# Side-chain swaps in a minibinder against a monooxygenase

The site on this Pseudomonadota monooxygenase poses a problem of mixed chemistry. Its strands and loops expose nonpolar side chains close to acidic and basic ones, so a binder must cover greasy surface while accommodating charges that are costly to strip of water.

Target sequence: MSNSQENRFVGPVLKNSEVGDAIVEAIYEDNNERKIEVEEHASYFRVKVEKECVIRFDTVSQMLGRDVTRADIEANMPSLEGFIRVDSEKMRFLATATDT

Starting 68-residue minibinder: SKKKLIKKYKKLIEKIEKKVENHPEFKEPVEIWASGAKSHLKGDSEELIEEMISNAEIFLDDVKDYIQ

Structure prediction before any mutation:
């Protein structure tokens, strides 16, 4: 039997902001081999990536045109779906709690 | 009302934090996204707060599969 979490979509809820837009662009760049859906709402975006979503800080900085900190991303991410893991280079949104 | 939604969200987060308090693999993730949410509660739309509530409810259900 397949795991119930194989087709789960995960990812951030992002403010409709300059930083939020840059994060969306970074997600398209670094998750291009996965199914990506963006739900647009009046004041925010819901970004959904199948199985795993990765936000690399250097890619966000590239899209934004200036350095970004983890704190900047968190300030523009009021919510999320999945199990978040953060290190010095990236945020990962996982479909299951099994950590790597 | 917005005030009612904010109270609901805060109560839900407290419930989640209590649920994961002895499970460090979930406590840190909860703290990360909850920290980002704090600055948005009073200035944000009701639609966004409802989305925040919905995702927190989903997380609570998810974590129950891993915690009693």
């Amino acid at each position: 039997m397949s795991n119930s979490q194989e087709n789960r979509f995960v990812g951030p809820v992002l403010k409709n902001s300059e930083v939020g837009d840059a994060i969306v662009e970074a997600i398209y760049e670094d998750n291009n081999e996965r199914k990506i859906e963006v739900e647009e709402h009046a004041s925010y975006f819901r970004v959904k990536v199948e199985k795993e979503c990765v936000i690399r800080f250097d890619t966000v900085s590239q899209m934004l045109g200036r350095d970004v900190t983890r704190a900047d991303i968190e300030a523009n991410m009021p919510s999320l779906e999945g199990f978040i893991r953060v290190d010095s280079e990236k945020m990962r949104f996982l479909a299951t709690a099994t950590d790597t | 009302s917005k005030k009612k939604l904010i109270k609901k969200y805060k109560k839900l987060i407290e419930k989640i934090e209590k649920k994961v308090e002895n499970h460090p693999e979930f406590k840190e993730p909860v703290e990360i996204w909850a920290s980002g949410a704090k600055s948005h509660l009073k200035g944000d739309s009701e639609e966004l707060i409802e989305e925040m509530i919905s995702n927190a409810e989903i997380f609570l259900d998810d974590v129950k599969d891993y915690i009693q």

All structures and binding outcomes here come from prediction, not from measurement. Each step makes several swaps in the parent, the best design so far. Residues belong to the binder unless assigned to the target.

Initially, helix 2 sets Ile32 against target Glu74 and Ile84, while helix 3 runs from target Tyr44 to target Phe83. The loop between them reaches target Lys15 and Pro78.

## E47D/I58D

Against the target, the E47D/I58D form is predicted to perform worse than the parent. On helix 3, Glu47 hydrogen-bonds to target His41 and rests against target Tyr44, whereas the shorter Asp47 only grazes the tyrosine. Asp58 replaces a peripheral isoleucine and brings a like charge near target Glu81, and Asp44 loses its salt bridge to target Lys15. Lost reach and repulsion may both contribute.

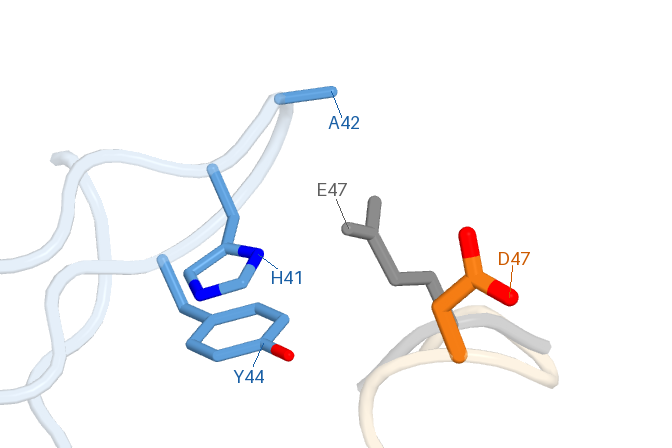
E47D beside target His41 and Tyr44, with the old side chain gray, the new one orange and target residues blue. These views use one predicted model apiece and draw its polar contacts as dashes; the description keeps to bonds found in a majority of the models.

## D44Y/E51L

The D44Y/E51L variant, modelled with the target, is seemingly a stronger binder. In the loop, Tyr44 trades the aspartate's salt bridge for packing against target Lys15 and Pro78, which His40 now leaves. On helix 3, Leu51 gives up the glutamate's polar bonds but still covers target Val13, Tyr44 and Arg46. Nonpolar cover may be worth more here than exposed ion pairs. Both swaps are carried forward.

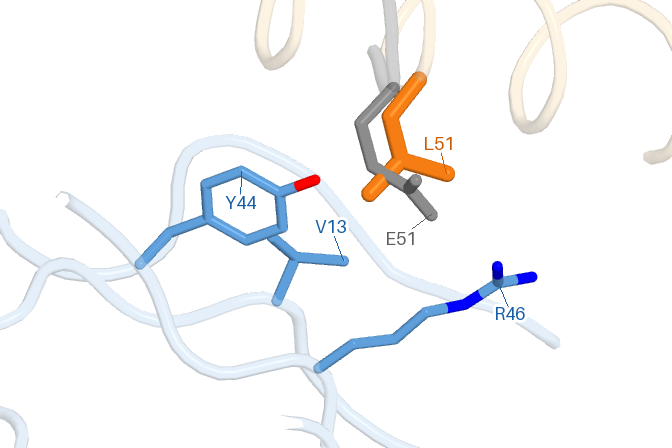
E51L among target Val13, Tyr44 and Arg46.

## P29I/W33M/L51E/D65K

If the parent is edited by P29I/W33M/L51E/D65K, it is expected to bind far less strongly. No reliable complex emerges, so the new contacts are unknown. The swaps undo Leu51, remove the Trp33 ring from target Leu80, and alter two positions with little or no contact. Restoring a charge at position 51 is one plausible cost.

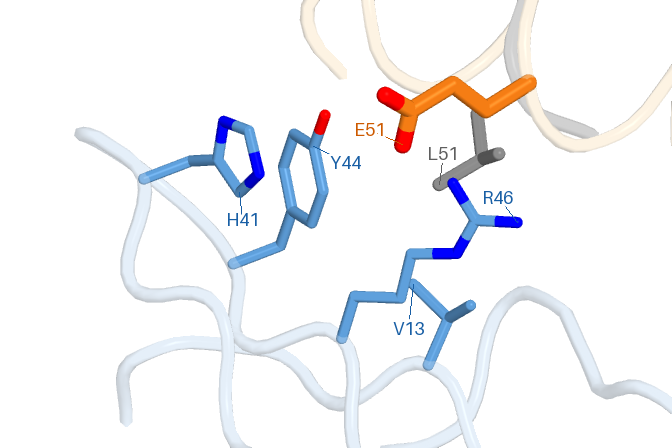
L51E near target Val13, Tyr44 and Arg46, with the variant overlaid on the parent's pose.

## W33F/S39D/H40Y/V63A

Following W33F/S39D/H40Y/V63A, the binder is predicted to hold the target far less tightly, and its placement becomes uncertain. In the parent, Trp33 meets target Leu80, Val63 on helix 3 brushes target Phe83, and loop residues Ser39 and His40 make no lasting contact. These sparse contacts do not explain so large a loss.

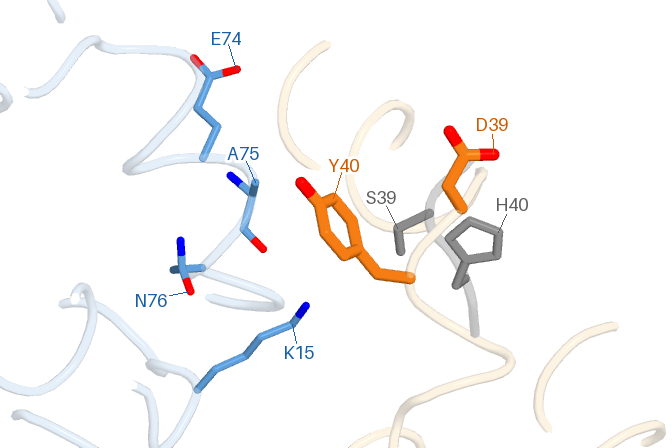
H40Y and S39D near target Lys15, Glu74 and Ala75, superimposed on the parent's pose.

## F26Y/I32A/F59Y/D62H

Modelled here is F26Y/I32A/F59Y/D62H, which appears to impair binding severely and yields no dependable pose. Alanine lacks the bulk with which Ile32 covers target Glu74, Ile84 and Val86. The other swaps all alter residues around target Phe83, and D62H also removes the acid paired with target Arg8. Either patch could account for the loss.

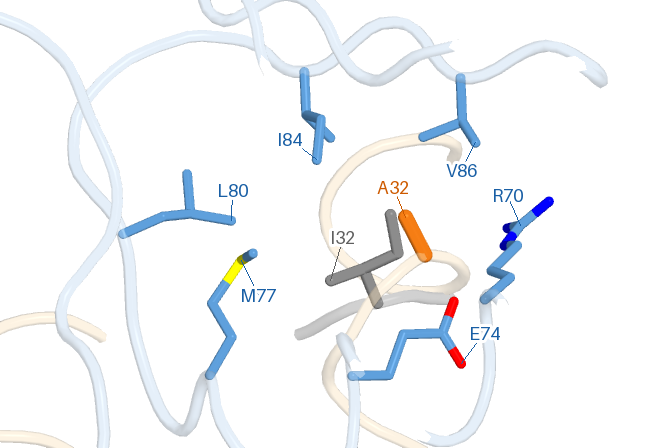
I32A amid target Glu74, Met77, Leu80, Ile84 and Val86.

## Y44L/E47H/D62S/Y66E

The Y44L/E47H/D62S/Y66E form is computed to perform far worse than the parent and cannot be placed with confidence. It removes the rings that Tyr44 lays on target Lys15 and Pro78 and that Tyr66, on helix 3, lays on target Phe83 and Ala97. The acids bonded to target His41 and Arg8 also go, so the damage is probably distributed.

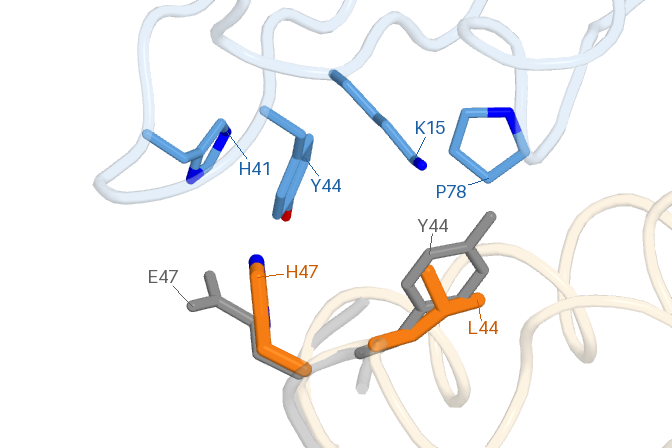
Y44L and E47H near target Lys15, His41, Tyr44 and Pro78, overlaid on the parent's pose.

## K10I/I32F/L51Q/I58A

In the modelled complex, K10I/I32F/L51Q/I58A looks like a much weaker binder. Phe32 keeps target Ile84 and Val86 and adds target Ile73, Met77 and Met91, so wider contact does not guarantee a better design. Gln51 hydrogen-bonds to target Tyr44 but abandons target Val13 and Arg46, a possible cost. Positions 10, on helix 1, and 58 scarcely engage the target in either form.

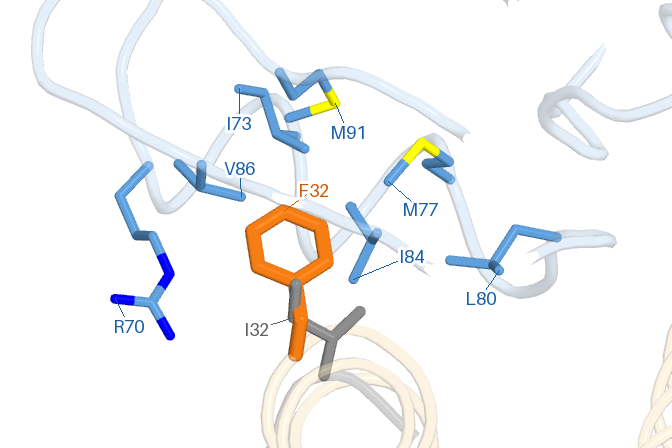
I32F among target Ile73, Met77, Ile84, Val86 and Met91.

## F26W/I32R

With F26W/I32R, the binder is expected to bind far less strongly. On helix 2, Trp26 retains the phenylalanine's contacts with target Phe83 and Ala97. Arg32 forms a salt bridge with target Glu74, but leaves target Ile84 and Val86 and approaches the positive target Arg70. The ion pair probably cannot repay the lost packing and added repulsion.

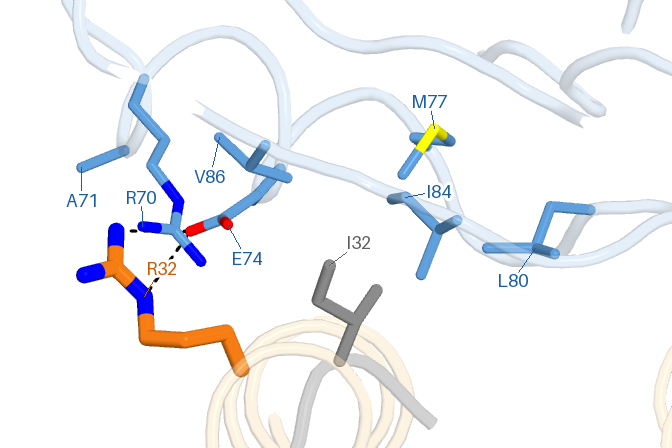
I32R with target Arg70, Glu74, Ile84 and Val86.

## S35R/M52I

Following S35R/M52I, predicted binding is about as tight as the parent's. Where Ser35 on helix 2 only skims target Glu74, Arg35 forms a salt bridge, though close to target Arg70. On helix 3, Ile52 keeps the methionine's contact with target Pro78 but loses target Ser79. Gains and costs may cancel, and the parent is retained.

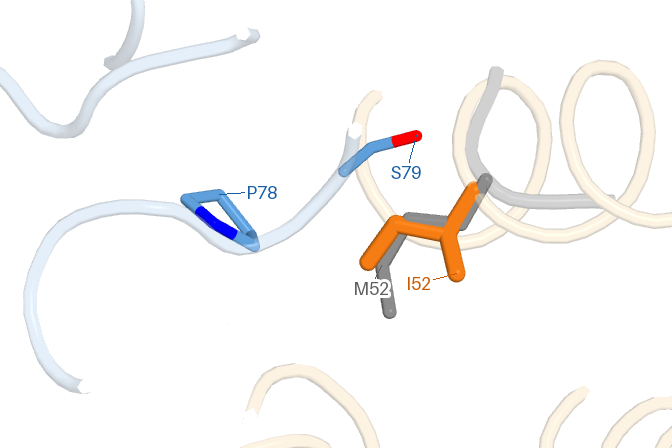
M52I beside target Pro78 and Ser79.

## E28K/Y44R/M52G/I58F

This step models E28K/Y44R/M52G/I58F, which appears to weaken binding greatly and leaves the pose unresolved. Judging from the parent, Lys28 on helix 2 reverses a charge paired with target Arg70, and Arg44 puts a cation by target Lys15. Gly52 removes the side chain on target Pro78 and may loosen helix 3, while position 58 has little contact to lose.

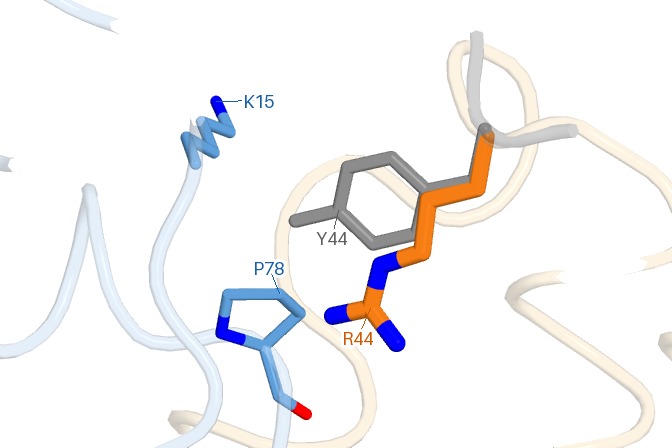
Y44R near target Lys15 and Pro78, with the variant placed on the parent's pose.

## E47I/L48I

Against the target, E47I/L48I is predicted to fare far worse than the parent. Ile47 cannot make the glutamate's hydrogen bonds to target His41 and Tyr44. Next to it on helix 3, Ile48 keeps target Pro78 but loses the leucine's contact with target Tyr44. Branching nearer the backbone may suit this surface poorly, although the two swaps cannot be separated.

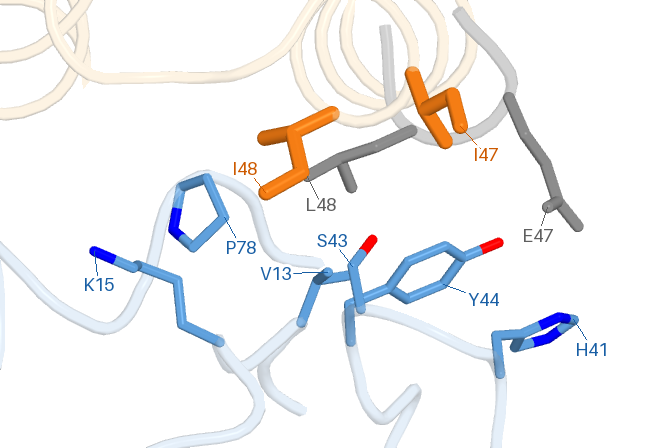
L48I and E47I facing target His41, Tyr44 and Pro78.

## P29L/I32Y/Y44L/F59E

The modelled P29L/I32Y/Y44L/F59E variant seems a much weaker binder. Leu29 gains target Phe83, and Tyr32 hydrogen-bonds to the target backbone from Met77 to Ser79 while leaving target Glu74 and Val86. Leu44 retains only a trace of the tyrosine's packing, and Glu59 sets a charge against target Phe83 in place of a ring. These costs plausibly outweigh the new bonds.

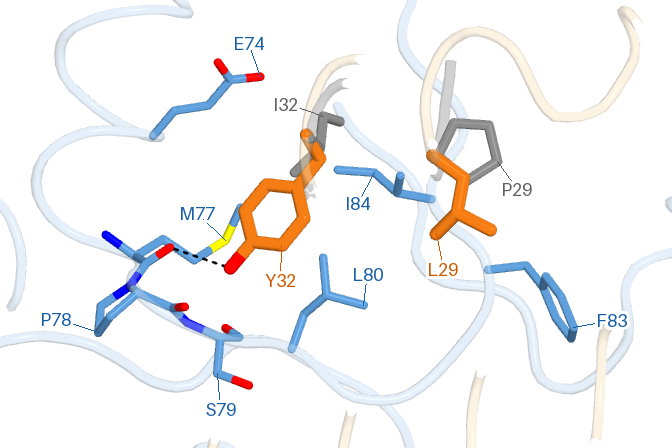
I32Y and P29L with target Met77, Pro78, Ser79 and Phe83.

## E28V/P29G/W33F/G36T

If the parent receives E28V/P29G/W33F/G36T, it is expected to bind more strongly. All four swaps lie on helix 2. Val28 exchanges a salt bridge with target Arg70 for packing on target Ile84 and Val86, and Thr36 reaches target Pro78, which glycine does not. Phe33 stays on target Leu80, and Gly29 remains marginal. Ile32 gains target Met77 and Leu80, although Met52 leaves target Ser79 and Phe59 leaves target Phe83. A closer nonpolar fit along helix 2 is the likely benefit, and all four swaps are carried forward.

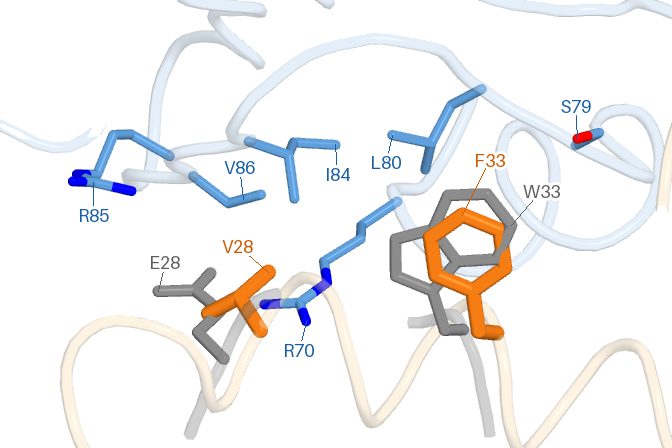
E28V and W33F with target Arg70, Leu80, Ile84 and Val86.

## F33L/E47D

After F33L/E47D, the binder is predicted to hold about as tightly as the new parent, which is kept. Leu33 loses target Leu80, and Asp47 loses the hydrogen bonds to target His41 and Tyr44. New hydrogen bonds, from Thr36 to the backbone of target Pro78 and from Ser45 to target Ser43, may compensate.

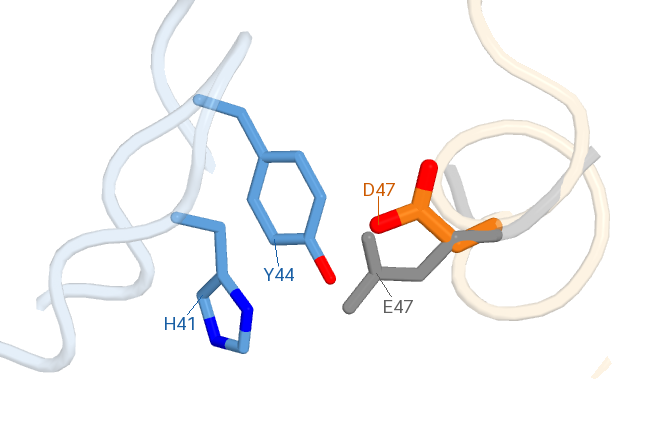
E47D next to target His41 and Tyr44.

## I32V/E47D/L48M/D62E

When modelled, I32V/E47D/L48M/D62E appears to impair binding sharply. The smaller Val32 keeps target Met77 and Leu80 but loses target Glu74 and Ile84. Asp47 disengages, while Met48 and Glu62 keep their predecessors' partners. Because E47D is tolerated in the previous step, suspicion falls more on Val32 or on subtler changes of fit.

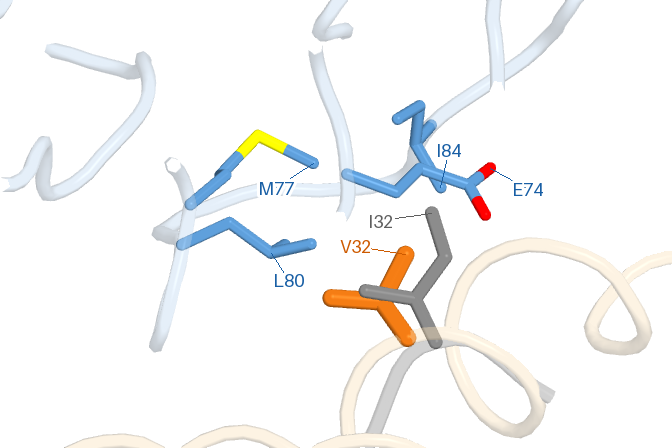
I32V among target Glu74, Met77, Leu80 and Ile84.

## E31Q/L48V

The E31Q/L48V form is computed to perform far worse than the parent. Gln31 on helix 2 gives up only a glancing contact with target Arg70. Val48 still meets target Tyr44 and Pro78, yet Glu47 loses target His41, Leu51 loses target Arg46, and Asn55 loses target Glu81. The shorter side chain may change how helix 3 sits.

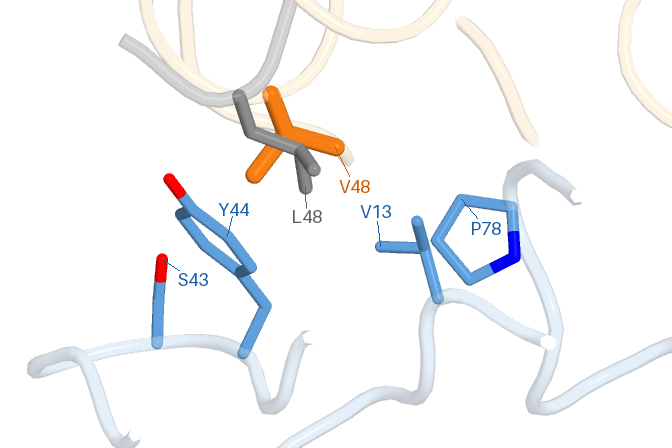
L48V near target Val13, Ser43, Tyr44 and Pro78.

## Y9G/I32H/L48K/N55L

Modelled with the target, Y9G/I32H/L48K/N55L is seemingly a far weaker binder, and it adopts a different pose. His32 leaves target Met77, Leu80 and Ile84, Lys48 leaves target Tyr44, and Leu55 lacks the asparagine's hydrogen bond to target Ser79. All three gather around target Glu74, suggesting that the changed polarity no longer matches the original site. Gly9 on helix 1 loses only a faint touch on target Pro78.

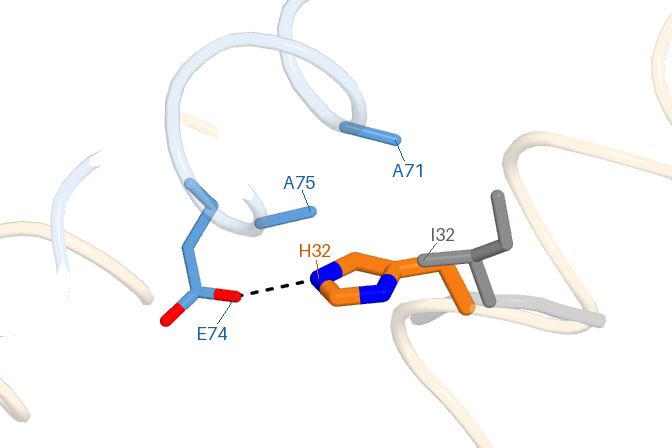
I32H by target Ala71, Glu74 and Ala75, with the parent overlaid on the variant's pose.

## S35R/E47D/M52I/D65E

Edited by S35R/E47D/M52I/D65E, the binder is expected to bind more strongly. Unlike the serine, Arg35 lies against target Glu74 and forms a salt bridge with it. Asp47 keeps a hydrogen bond to target Tyr44, Ile52 stays on target Pro78, and position 65 remains out of contact. Leu48 leaves target Pro78, but hydrogen bonds now join Thr36 to that proline's backbone and the Glu25 backbone to target Arg85.

S35R/M52I is neutral in the earlier parent, where Arg35 also approaches target Arg70. The absence of that repulsion may matter here, as may the accompanying swaps. All four are carried forward.

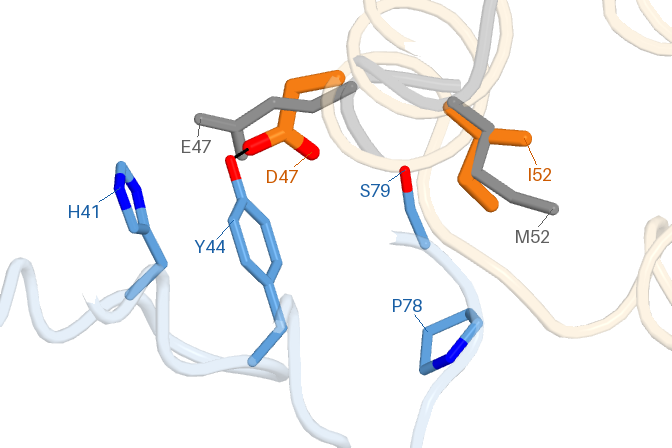
E47D and M52I with target His41, Tyr44, Pro78 and Ser79.

## E25R/L48I/N55Y/Y66F

Following E25R/L48I/N55Y/Y66F, predicted binding is far weaker, with no trustworthy pose. On the parent's geometry, Arg25 on helix 2 would bring a cation near target Arg85, and Ile48 would reshape the contact with target Tyr44. Bulky Tyr55 replaces the amide bonded to target Ser79, while Phe66 drops the hydroxyl from a ring lying on target Ala97. Any of these could contribute.

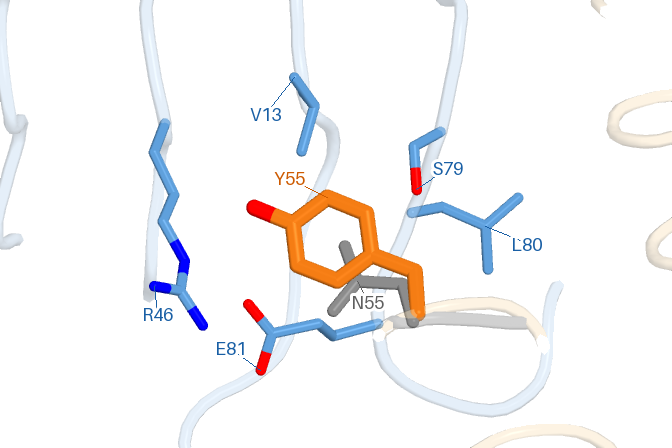
N55Y near target Arg46, Ser79 and Glu81, superimposed on the parent's pose.

## The resulting design

The best design carries E28V/P29G/W33F/S35R/G36T/D44Y/E47D/E51L/M52I/D65E. It is predicted to bind far better than the starting design, through a confidently modelled interface.

Final sequence: SKKKLIKKYKKLIEKIEKKVENHPEFKVGVEIFARTAKSHLKGYSEDLIELIISNAEIFLDDVKEYIQ

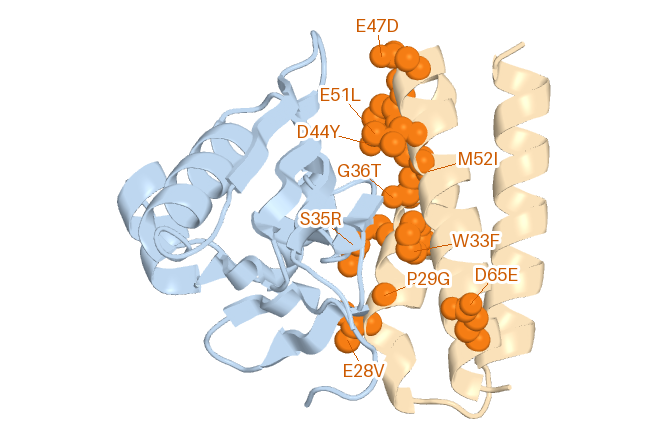
The final complex, with the target pale blue, the binder pale orange and side chains that differ from the start as orange spheres.

## What this target wants from a binder

The predictions favor a closely fitted nonpolar face supported by selected polar bonds. Since every step combines swaps, preferences at single positions remain inferences.

Three aliphatic residues appear to carry the interface: Ile32 on target Met77, Leu80 and Ile84, Leu48 on target Tyr44, and Leu51 across target Val13, Tyr44 and Arg46. Every variant that replaces one of them is predicted to fare far worse. Around them, the favored design sets compact branched side chains on target Ile84 (Val28) and target Pro78 (Thr36, Ile52). Aromatic rings extend the cover, with Phe26 and Tyr66 near target Phe83 and Ala97, and the binder's Tyr44 on target Lys15 and Pro78.

The favored polar partners are Arg35 for target Glu74, Asp62 for target Arg8, and Asn55 for target Ser79. Position 47 can accept either acid in a suitable background, and position 33 can accept several hydrophobic side chains.

The predictions argue against polar or charged residues at positions 32, 48 and 51, against even modest changes of shape at 32 and 48, and, more tentatively, against like charges beside target Arg70 or Glu81. They do not favor giving up well-fitted nonpolar packing to gain a salt bridge.